Student: What is the target, and where is the site?

Tutor: It is an AlpA family phage regulatory protein from Phyllobacteriaceae, and the binder is a nanobody.

Student: The target sequence is: MNATHQQDELVDEAAACRLIGGSSTPIHRSTLWRGINAGRYPKPLKISASTNRWRASELAAVIEKAAAARNEVAA

The starting nanobody, numbered sequentially rather than by an antibody scheme, is: QVQLVESGGGLVQAGGSLRLSCAASGSIESAILVGWYRQAPGKQRELVAAILGESVTIYADSVKGRFTISRDNAKNTVYLQMNSLKPGDTAVYYCNLIDRSGDEPNRYWGQGTQVTVSS

Predicted complex (target, then binder):
């Protein structure tokens, strides 16, 4: 199995905040969790009791949806 | 405003390799996403590979193990190394960048470069 070529890499909370809000304007962690609870952002995978990770593909989909809504006339 | 220019496309035999380059007119270091999409005739544009943030990579299942995306921030360039090419990889390949310098993300596309894989 070629794990280095698998579909989804996992990112930590700080990276999720930066990816949703922008590299220079990350969202606050409280905003991330409010969005998760409201269904706007993907729920994390719990790797351990104190460790959360997000699938890169799911975060990319949120970013692409936001960019498409701005730059596309027909969605 | 960022301009993207693709190069490196062309005609190649099945099993061959090509390396696509995408030169950006500005820094790509702060981009939320840089990537490659492709569109074959009669099909929808599909994600091929992307780098999310600095180093997190995403690949379509159809290209895993054959294609490698990379970036060189010093040259403001994104690469797609395409190995073991198949006729099904024939498409126009588009460079894509998503950046957020204000309130909303902005998506930029290149003009595309044709890749044709002959059997």
């Amino acid at each position: 199995m070629n794990a280095t070529h698998q579909q989804d890499e996992l990112v930590d909370e700080a990276a999720a905040c930066r990816l949703i809000g922008g590299s220079s304007t990350p969202i606050h962690r409280s905003t991330l969790w409010r969005g998760i609870n409201a269904g706007r952002y993907p729920k994390p995978l719990k790797i351990s009791a104190s460790t959360n990770r997000w699938r890169a593909s799911e975060l990319a989909a949120v970013i692409e949806k936001a960019a498409a809504a701005r730059n596309e006339v027909a969605a | 405003q960022v301009q993207l220019v693709e190069s490196g496309g062309g005609l190649v035999q099945a099993g061959g390799s090509l390396r696509l380059s995408c030169a950006a007119s500005g820094s790509i270091e702060s981009a939320i996403l840089v990537g490659w999409y492709r569109q074959a005739p009669g099909k929808q544009r599909e994600l091929v590979a992307a780098i999310l943030g600095e180093s997190v990579t995403i690949y379509a299942d159809s290209v895993k193990g054959r294609f490698t995306i990379s970036r060189d921030n010093a040259k403001n360039t994104v690469y797609l190394q395409m190995n073991s090419l198949k006729p099904g990889d024939t498409a126009v390949y588009y460079c894509n960048l998503i950046d957020r310098s204000g309130d909303e993300p902005n998506r930029y596309w290149g003009q595309g470069t044709q890749v044709t894989v002959s059997s």

Tutor: The site spans the target's helical residues L19 to G21 and A56 to R70, plus loop residues such as E9 and V11. All structures and outcomes here are computed, not measured.

Student: The starting design has no reliable pose to show contacts. Do G53K and T57V, in its CDR2, weaken or strengthen binding?

Tutor: They are predicted to weaken it. There is still no dependable pose to explain why.

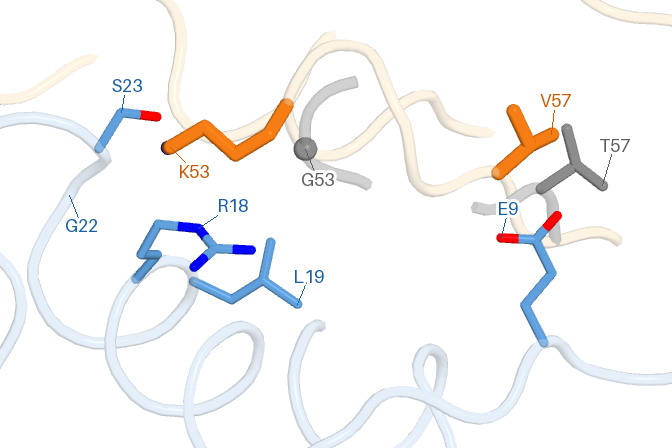
G53K and T57V near target E9, R18 and L19, with old side chains gray, new ones orange and target residues blue. Here and below, any dashes link polar atoms that lie close in one sampled model; the discussion ignores those that don't recur across predictions.

Student: Is P105V, in CDR3 of that same starting design, worth synthesizing for tighter binding?

Tutor: Likely yes: the predicted gain is large, and it becomes the best design so far. V105 rests against the target's A66 and A67. Valine plausibly suits these small nonpolar residues, and removing proline may also free the loop's backbone.

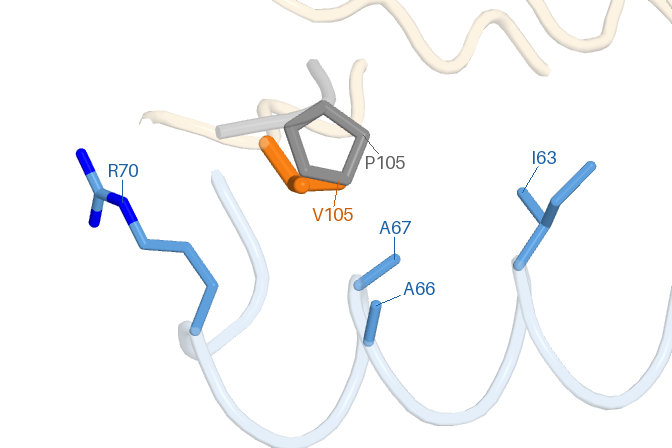
P105V beside target A66, A67 and R70.

Student: Binder L33 in CDR1 lies against target I63, and S55 in CDR2 grazes target E9. Do L33A and S55P make a better binder?

Tutor: No, a far poorer one in the prediction, with no settled pose. Alanine may leave a gap, or proline may strain CDR2.

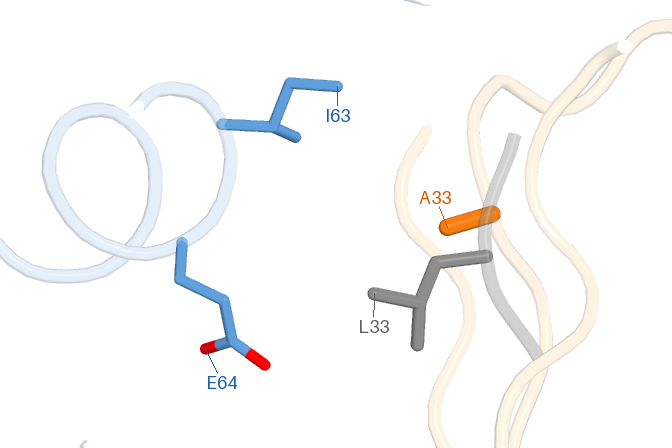
L33A near target I63 and E64.

Student: R107 in CDR3 forms a salt bridge with target E64 and leans on A67. Does R107A disrupt association?

Tutor: Yes, predicted association suffers. Alanine only brushes the target's A67 and N71. Binder L33 moves from I63 to A60 and E64, and binder T57 loses its backbone hydrogen bond to E9. The charge pair probably helps position this design.

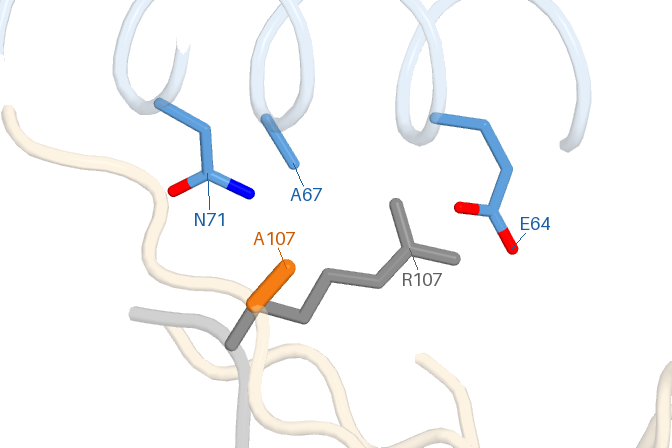
R107A with target E64, A67 and N71.

Student: S30 in CDR1 skims target S23, while L52 in CDR2 nestles against L19, A56 and A60. Tighter or looser after S30I and L52T?

Tutor: Much looser, as modelled, and the pose becomes uncertain. Small, polar threonine may cover that hydrophobic patch poorly, though S30I could contribute.

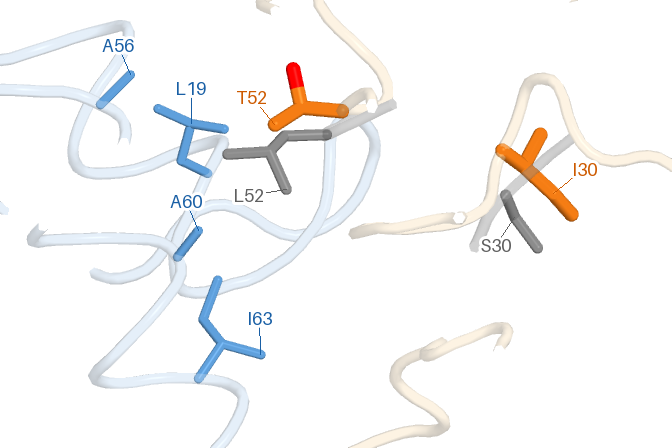
L52T and S30I, with target L19, A56, A60 and I63.

Student: Next, S30Q and L52Y come with G53Y and R100Q. G53 grazes target L19, and R100 in CDR3 hydrogen-bonds to the I20 backbone and lies against G21. Do they weaken or strengthen binding?

Tutor: Predicted binding weakens sharply, with no trustworthy pose. Two tyrosines could crowd the site, and glutamine may not reach that backbone, but the effects can't be separated.

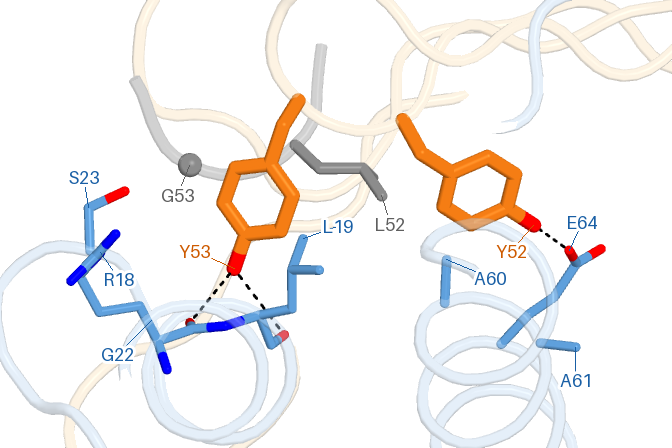
L52Y and G53Y near target R18, L19, A60 and E64.

Student: Is a candidate with L33E, V105P, R107A and Y108F worth making? The first three positions touch target I63, A66 and A67, and E64 respectively; Y108 has no lasting contact.

Tutor: No, it probably binds far worse, and no clear pose emerges. It undoes the helpful valine, removes the salt bridge and puts a charge beside nonpolar I63, any of which could hurt.

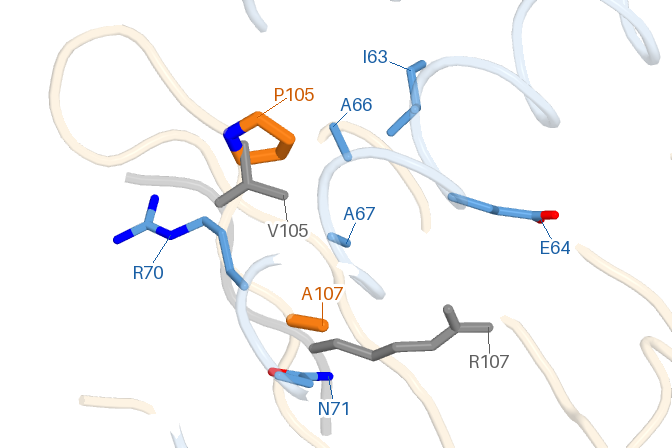
V105P and R107A, with target E64, A66 and A67.

Student: I58 in CDR2 contacts target A56 and S57. In CDR3, I98 contacts I63 and A67, D99 touches nothing consistently, and R107 pairs with E64. Do I58V, I98M, D99R and R107A improve on the best design so far?

Tutor: No, they are predicted to be on par, so none is kept. V58 retains its partners, M98 adds E64, R99 stays free and A107 just brushes A67. The pose shifts, bringing binder L52 against L59 and V56 against L19. That added packing may offset the lost salt bridge.

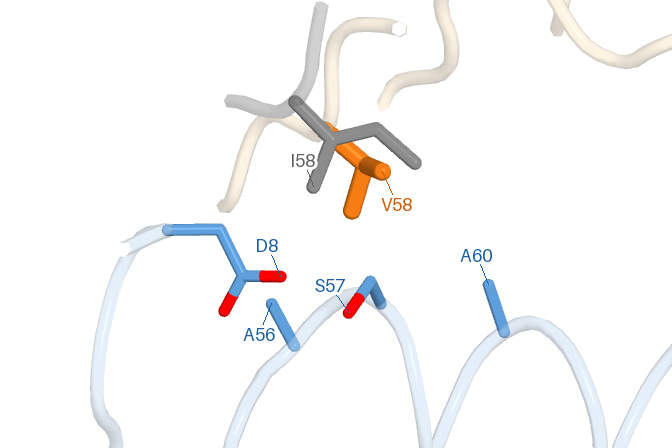
I58V beside target A56, S57 and A60.

Student: Does R107Q, again replacing the partner of target E64, disrupt association?

Tutor: Yes, it is expected to, and the pose is no longer reliable. Glutamine is polar but neutral, so as with alanine alone, the missing charge may be responsible.

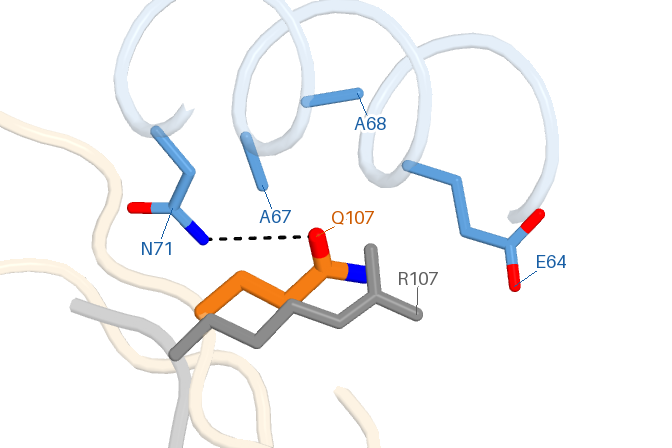
R107Q near target E64 and A67.

Student: In CDR3, R100 holds the target's I20 backbone, G102 grazes T25, V105 covers A66 and A67, and Y108 is free. Tighter or looser after R100K, G102S, V105A and Y108D?

Tutor: Far looser in the prediction, without a definite pose. Lysine offers fewer hydrogen-bonding options than arginine, and alanine less surface than valine, but neither is tested alone.

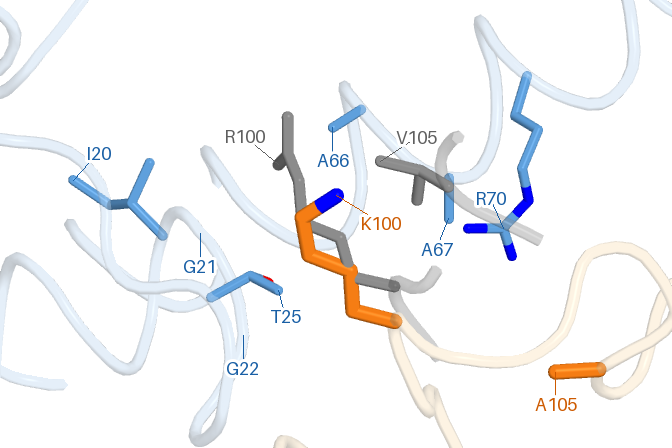
R100K and V105A, with target I20, G21, A66 and A67.

Student: I32 in CDR1 touches target G22 and I63, L33 touches I63, L52 sits on the L19 patch and S55 skims E9. Do I32L, L33P, L52Y and S55G weaken or strengthen binding?

Tutor: They weaken predicted binding greatly, leaving the pose unresolved. Proline may distort CDR1, or tyrosine may be too bulky at 52.

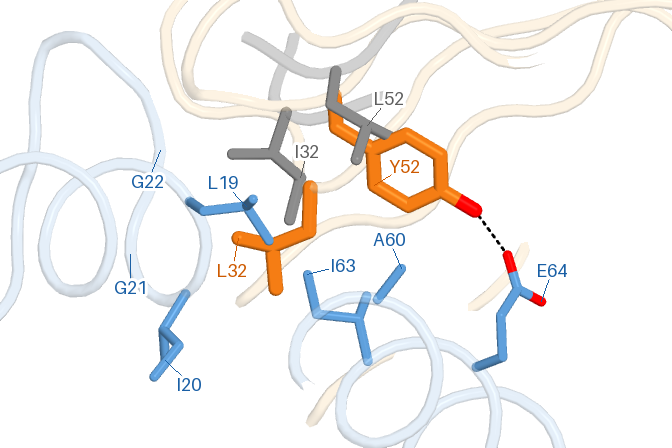
I32L and L52Y near target L19, G22, A60 and I63.

Student: What about just I32L and I58V, at those contacts with target G22 and I63, and A56 and S57? Worth synthesizing?

Tutor: Likely yes. Predicted binding improves, and both are carried forward. L32 keeps only I63, V58 keeps both partners, and binder I98 gains E64. Meanwhile, binder L33, R100 and R107 lose packing against I63, G21 and A67 respectively, and R107's salt bridge fades. These contacts don't readily explain the gain.

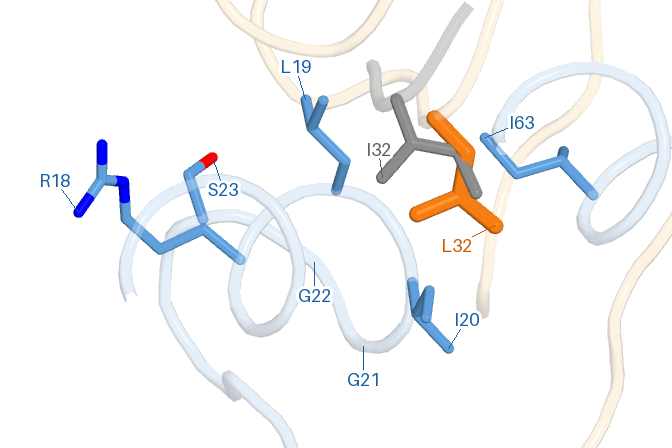
I32L with target G21, G22 and I63.

Student: Binder I98 now lies against target I63, E64 and A67. Is the I98M version a better binder?

Tutor: No, it is predicted to be poorer. M98 loses A67, although binder R100 regains G21. Flexible methionine may fit less snugly with the loop as it stands.

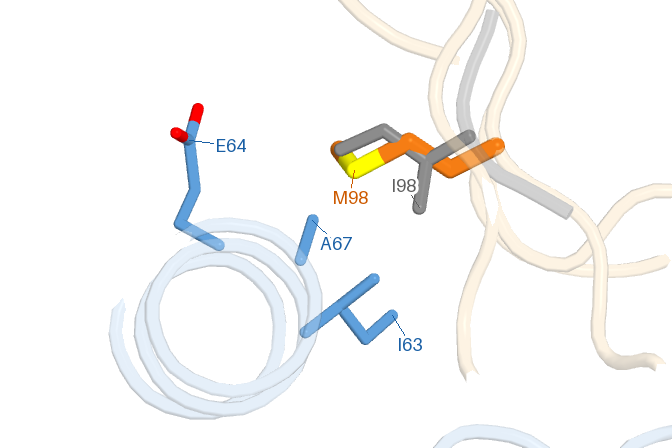
I98M beside target I63, E64 and A67.

Student: Suppose I98M comes with S101E, E104G and R107A, all in CDR3. S101 has no stable partner, E104 packs and forms a salt bridge with target R70, and R107 now only grazes E64, A67 and E72. Is association disrupted?

Tutor: No, predicted association is promoted, making this the best design so far. M98 reaches I63, E64 and A67, and E101 makes a backbone hydrogen bond with R70. G104 merely brushes R70, A107 brushes A67, and binder R100 loses a hydrogen bond to G21's backbone. Glycine may let the loop resettle, and R107 has little left to lose, but no single substitution can take the credit.

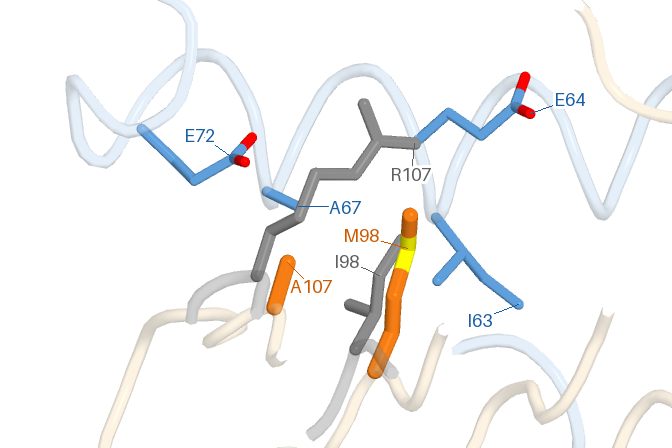
I98M and R107A, with target I63, E64, A67 and E72.

Student: E29 and S30 in CDR1 make no persistent contact here. Tighter or looser after E29D and S30D?

Tutor: Neither, really, in the prediction, so they are dropped. D29 stays free and D30 only skims target S24, suggesting that both lie at the margin.

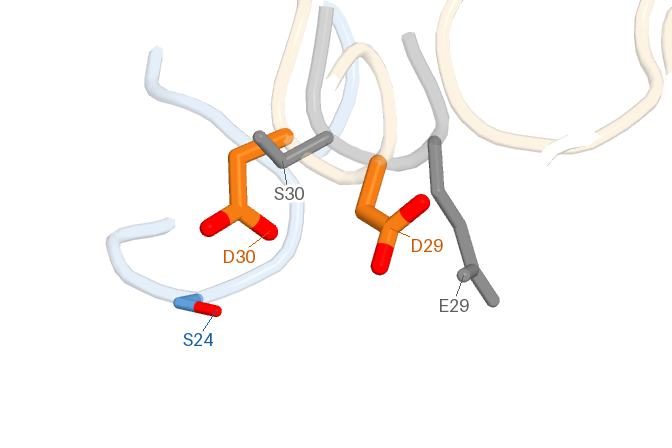
S30D and E29D near target S24.

Student: D99 in CDR3 also lacks a steady partner. Does D99R weaken or strengthen binding?

Tutor: Predicted binding holds about steady, and it isn't kept. Binder R100 recovers its bond to G21's backbone, but R99 finds no partner, probably explaining why reversing the charge matters little.

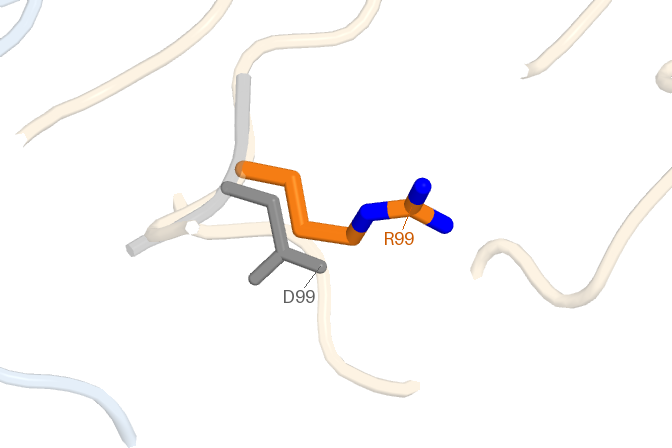
D99R, with no target residue close enough to draw.

Student: Is E29D alone, at that non-contacting CDR1 position, worth making?

Tutor: Probably not; predicted binding looks unchanged. The shorter side chain keeps its charge and still has no regular contact with the target.

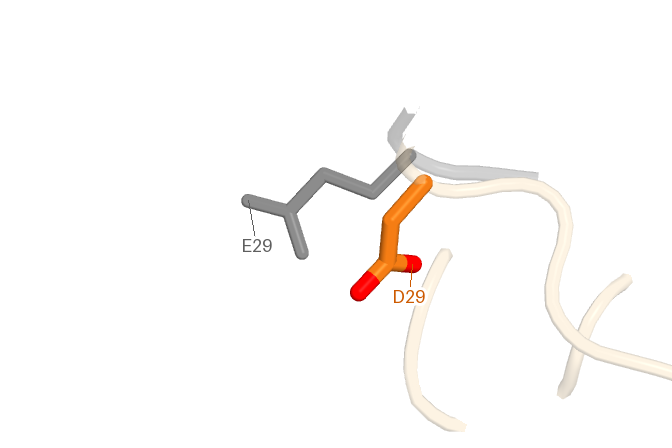
E29D, with no target residue near enough to show.

Student: Which design is best overall?

Tutor: The one carrying I32L, I58V, I98M, S101E, E104G, P105V and R107A. It is predicted to bind far better than the start, with moderate confidence in its interface.

Its sequence is: QVQLVESGGGLVQAGGSLRLSCAASGSIESALLVGWYRQAPGKQRELVAAILGESVTVYADSVKGRFTISRDNAKNTVYLQMNSLKPGDTAVYYCNLMDREGDGVNAYWGQGTQVTVSS

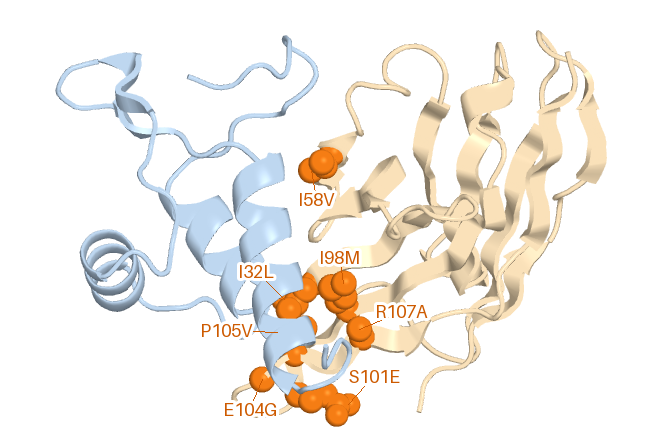
The final complex, with the target pale blue, the binder pale orange and side chains differing from the start as orange spheres.

Student: So what does this target want from a binder?

Tutor: The predictions favor medium-sized nonpolar side chains against its helices. Binder L32, L33, L52 and M98 converge on target I63, with L52 also covering L19, L59 and A60. V58 meets A56 and S57, V56 meets V11 and L19, and V105, the clearest single gain, covers A66 and A67.

Hydrogen bonds surround that core: binder R100 to the I20 backbone, framework Y37 to E64, the T57 backbone to E9, and N106 and the E101 backbone to R70. Positions 29 and 99 tolerate the changes tried.

The predictions disfavor proline at 105 and, less certainly because other substitutions accompany them, threonine or tyrosine at 52 and alanine, glutamate or proline at 33. They also disfavor removing R107 on its own while it pairs with E64, or introducing M98 alone, although A107 and M98 both suit the final CDR3.